Researcher: The surface this nanobody covers is a patchwork of loops, helices and a little strand on a putative restriction endonuclease domain-containing protein from Cyanobacteriota.

The target is: MVQAPTQTLTLEEFLKLPETKPASEYIDGEIIQKPMPQGKHSKLQGKLVTTINNIVEEQKIALAFPELRCTFGGRSIVPDVVVFAWERIPLDESGDIANVFAAAPDWTIEILSPDQSQTKVTGKILHCLKYGTKLGWLVDPDEKSVLVYPPGQQPELLEQPEDVLPVPDLVKDFRLTVGDLFGWLRII

The starting nanobody is: QVQLQESGGGLVQAGGSLTLSCAVSGLISRIYGSGWFRQAPGKEREFVAAISWSGGSTYYTDSVKGRFTISRDNAKNTVFLQMNSLKPEDTAVYYCAALNFALVDPETFKLFAKYWGQGTQVTVSS

Modeller: Nothing here is measured; structures and binding effects alike are model predictions. Numbering is sequential along each chain, not an antibody scheme. The binder starts with most contacts in its CDR3 loop, plus R30 in CDR1. Each trial alters the baseline, the best design so far.

Researcher: Can E to W at position 107 out-bind the starting baseline?

Modeller: No, it is predicted to fall short. The CDR3 glutamate rests against target L11. Tryptophan might seem a natural partner for leucine, but the variant has no reliable placement, perhaps because the ring is too bulky.

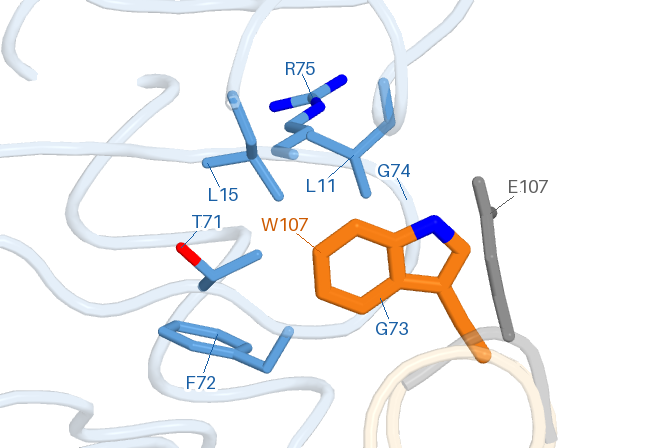
E to W at position 107, overlaid on the earlier pose, with the old side chain gray, the new orange, and target residues including L11 blue. Here and below, any dashes link polar atoms that lie close in one sampled model; the text goes by what most predictions agree on, which may be fewer bonds.

Researcher: If the baseline acquires D to G at position 105, which way does binding move?

Modeller: Downward, the model predicts. Aspartate hydrogen-bonds to the target's G73 backbone and lies against its Y131. Glycine has no side chain for either job, which may be why the pose becomes uncertain.

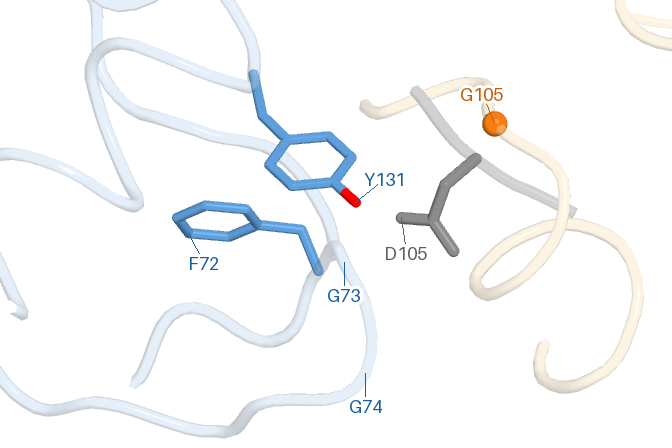
D to G at position 105, overlaid on the earlier pose near target G73 and Y131.

Researcher: How would the binder fare with T to V at position 108 and L to V at position 111?

Modeller: Worse, by prediction. Threonine touches target A102, and leucine meets target L11 and E12. The valines remove a hydroxyl and shorten a hydrophobic reach; either could account for the unsettled pose.

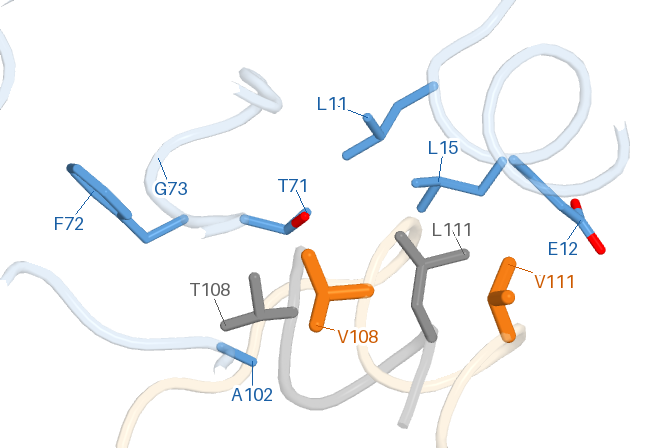
T to V at position 108 and L to V at position 111, near target L11, E12 and A102.

Researcher: What does I to R at position 28 do to affinity?

Modeller: It raises predicted affinity and becomes the baseline. This CDR1 isoleucine has no lasting contact, whereas arginine reaches target L91, E93 and G95, its length and positive charge plausibly suiting that acidic loop. Binder S29 also gains a hydrogen bond to the target's L91 backbone, while binder I31 and Y115 meet target E87 and E93, respectively.

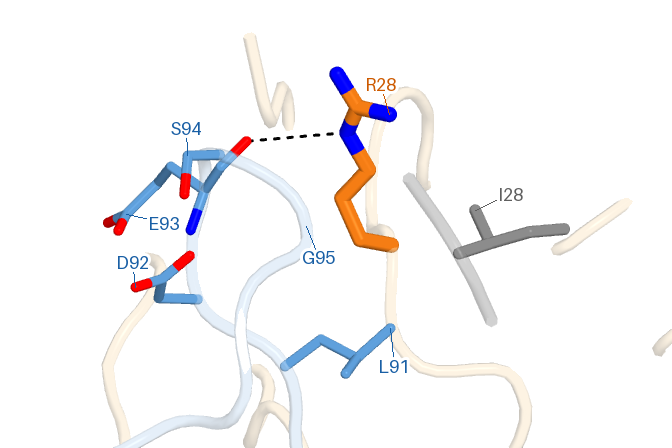
I to R at position 28, near target L91, E93 and G95, with the old binder overlaid on the new pose.

Researcher: Can N to F at position 100 beat that baseline?

Modeller: No, its predicted binding falls far short. This CDR3 asparagine also hydrogen-bonds to the target's L91 backbone. A phenyl ring cannot, which may explain why no dependable pose emerges.

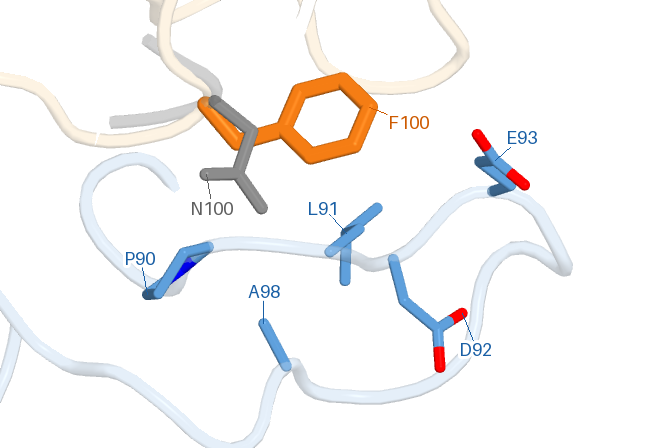
N to F at position 100, near target L91.

Researcher: Where does binding go with S to A at position 29?

Modeller: Down, in the model. Alanine lacks the hydroxyl, and the bond to target L91 disappears, a likely cause. Binder R28 also loses that leucine, although binder R30 picks up target E87.

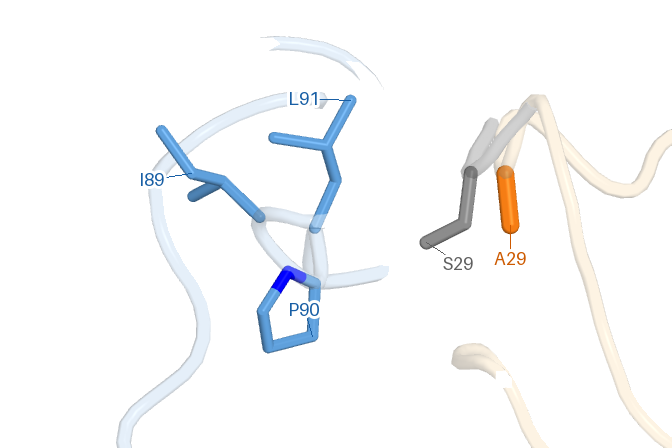
S to A at position 29, near target I89, P90 and L91.

Researcher: How would F to W at position 101 compare?

Modeller: It is expected to bind worse. Either ring in this CDR3 position lies against target P90 and A102. Binder R28 loses target L91, but the local contacts don't explain the decline.

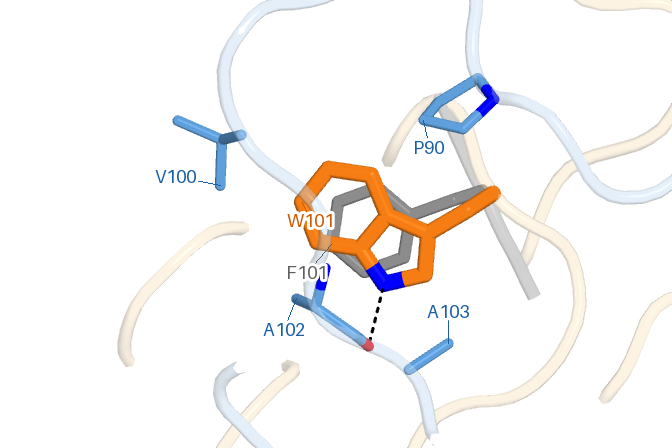
F to W at position 101, near target P90 and A102.

Researcher: What does L to N at position 111 do?

Modeller: It sharply reduces computed affinity, leaving no trustworthy pose. Leucine sits against L11 and E12 on a target helix, and a polar amide probably covers that spot poorly.

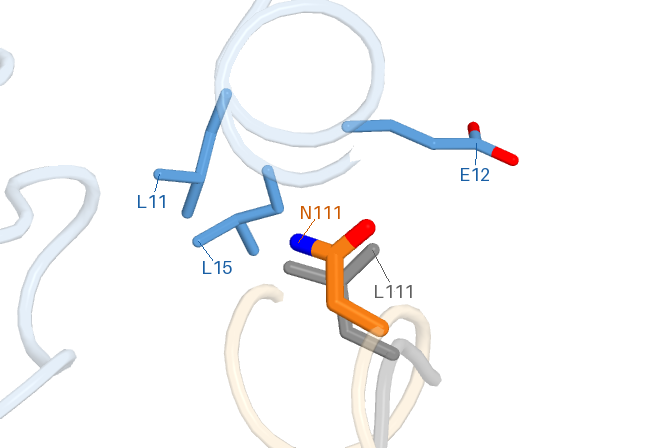
L to N at position 111, near target L11 and E12.

Researcher: Can S to I at position 29 with I to N at position 31 out-bind the baseline?

Modeller: No, the prediction is far worse, with the placement unresolved. One replacement removes the hydroxyl that bonds to target L91, the other the hydrocarbon resting on target E87. Their effects can't be separated.

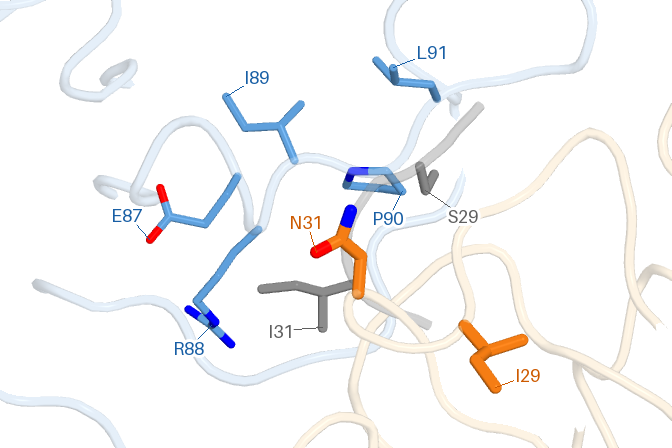
S to I at position 29 and I to N at position 31, overlaid on the earlier pose near target E87 and L91.

Researcher: Suppose the baseline takes N to T at position 100 and F to T at position 112. Which way then?

Modeller: Steeply downward in modelled binding, with no convincing pose. Binder F112 spans target L15, T71, V100 and A102, a largely hydrophobic patch that threonine probably cannot fill. At 100, threonine may be too short to keep the bond to target L91. Either could be responsible.

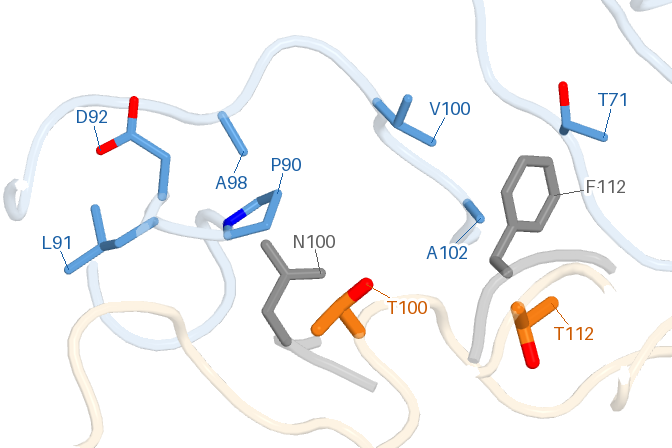
N to T at position 100 and F to T at position 112, overlaid on the earlier pose near target L91 and V100.

Researcher: How would L to S at position 111 with F to M at position 112 fare?

Modeller: Far worse, says the model, which cannot place it reliably. The original pair covers the target's surface around L11, L15 and V100. Serine gives up hydrophobic bulk and methionine a rigid ring, though neither is isolated here.

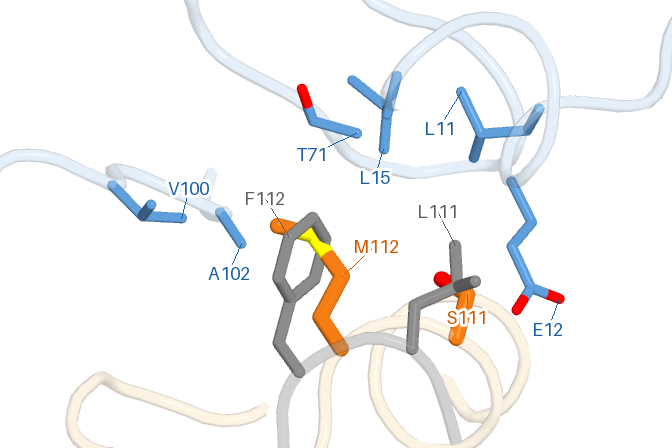
L to S at position 111 and F to M at position 112, near target L11, L15 and V100.

Researcher: What does Y to V at position 115 do to affinity?

Modeller: It leaves predicted affinity about the same, so the baseline keeps tyrosine. Valine gives up the CDR3 ring's contact with target E93, suggesting that this contact contributes little.

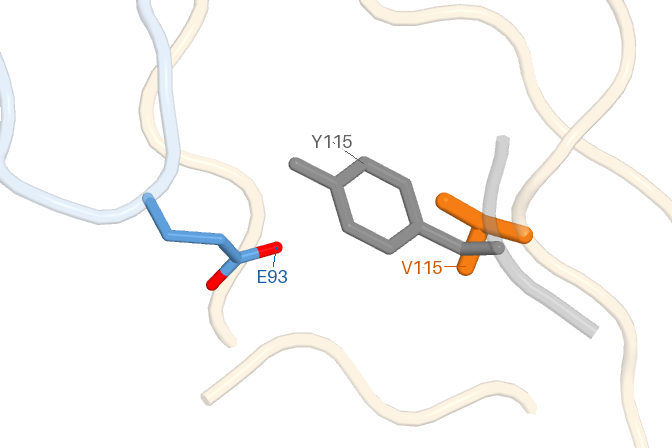
Y to V at position 115, near target E93.

Researcher: Can R to F at position 30 with A to E at position 102 outdo the baseline?

Modeller: Yes, the prediction improves, and both carry forward. Arginine only grazes target E87, while phenylalanine settles against target W86, E87 and L91, where aromatic and aliphatic partners plausibly suit it. Binder residue 102 goes from brushing target A102 to no persistent contact. The ring is the tempting explanation, but neither replacement can be credited alone.

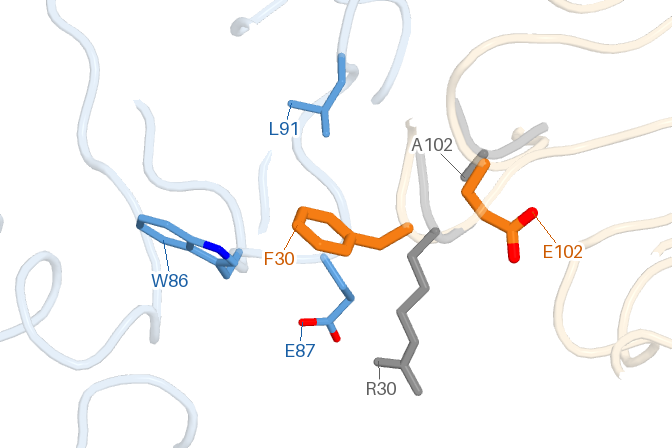
R to F at position 30 and A to E at position 102, with target W86, E87 and L91.

Researcher: With F to G at position 101, which way does binding move?

Modeller: Strongly upward in the prediction, making this the baseline. The ring's packing against target P90 and A102 dwindles to a light touch on P90. However, binder T108 gains contact with target F72 and a hydrogen bond to the target's G73 backbone, and binder Y115 hydrogen-bonds to target E93. Binder R28 loses target L91, evidently a tolerable loss. Removing bulk may let CDR3 seat better.

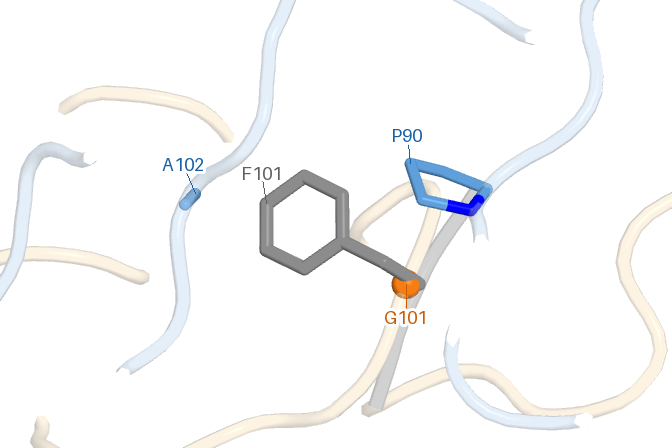
F to G at position 101, near target P90 and A102.

Researcher: How would S to A at position 29 fare on this baseline?

Modeller: Worse again, by prediction. The hydrogen bond to target L91 vanishes, and binder T108 loses target F72. The same decline in two settings suggests that the hydroxyl matters.

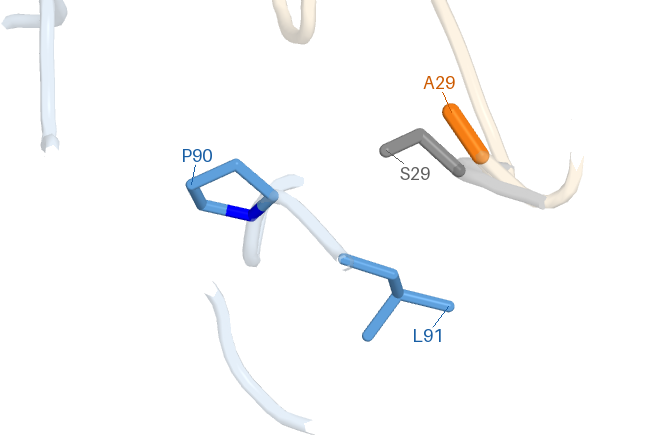
S to A at position 29, near target P90 and L91.

Researcher: What do R to H at position 28 and G to R at position 101 do?

Modeller: They greatly reduce expected affinity and leave the pose in doubt. Binder R28 hydrogen-bonds to the target's E93 backbone and lies along its E93 and G95; histidine may not reach. Arginine at 101 restores bulk where glycine skims target P90. Either or both may hurt.

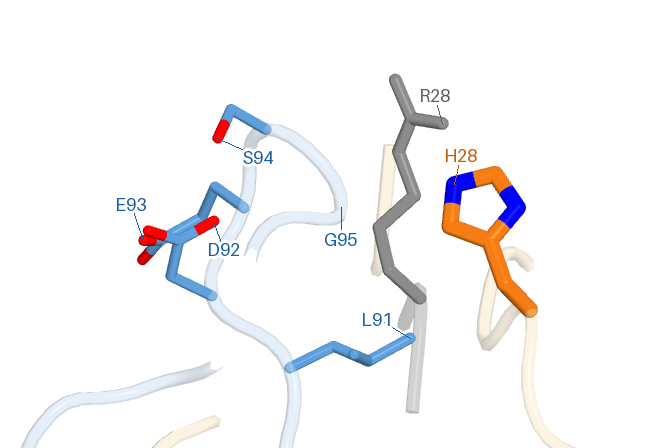
R to H at position 28, near target E93 and G95.

Researcher: Can S to R at position 29 out-bind the baseline?

Modeller: No, it falls far behind in the model. Arginine trades serine's bond to target L91 for packing there and backbone hydrogen bonds to target W86 and I89. Meanwhile, binder F30 loses target W86 and L91, and binder I31 loses target R88. The long side chain seems to make its contacts at its neighbours' expense.

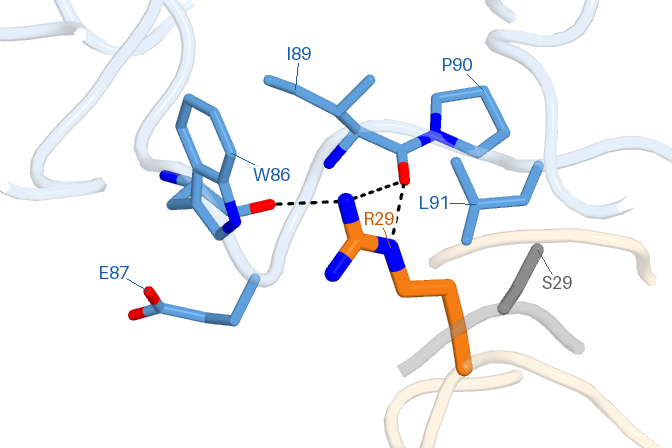
S to R at position 29, near target W86, I89 and L91.

Researcher: Which design is best overall?

Modeller: The one with I to R at position 28, R to F at position 30, F to G at position 101 and A to E at position 102. It is predicted to bind far better than the start, with a confidently modelled interface.

Its sequence is: QVQLQESGGGLVQAGGSLTLSCAVSGLRSFIYGSGWFRQAPGKEREFVAAISWSGGSTYYTDSVKGRFTISRDNAKNTVFLQMNSLKPEDTAVYYCAALNGELVDPETFKLFAKYWGQGTQVTVSS

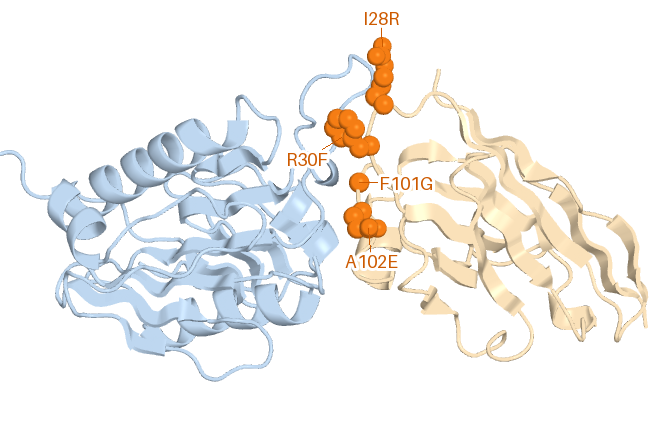
The final complex, with the target pale blue, the binder pale orange and changed side chains as orange spheres.

Researcher: So what does this target want from a binder?

Modeller: In CDR1, the predictions favor arginine at 28 against the target's acidic loop, a small hydroxyl at 29 for the target's L91 backbone, and hydrophobic side chains at 30 and 31 beside target E87. In CDR3, they favor N100, D105 and T108 hydrogen-bonding to the target's backbone, hydrophobic L111 and F112 covering target L11, L15 and V100, and glycine at 101. Support for positions 30, 31, 108 and 112 comes only from contacts and paired replacements, and 115 appears tolerant. The predictions argue against bulk at 29 or 101, phenylalanine at 100, glycine at 105, tryptophan at 107 and polar side chains at 111.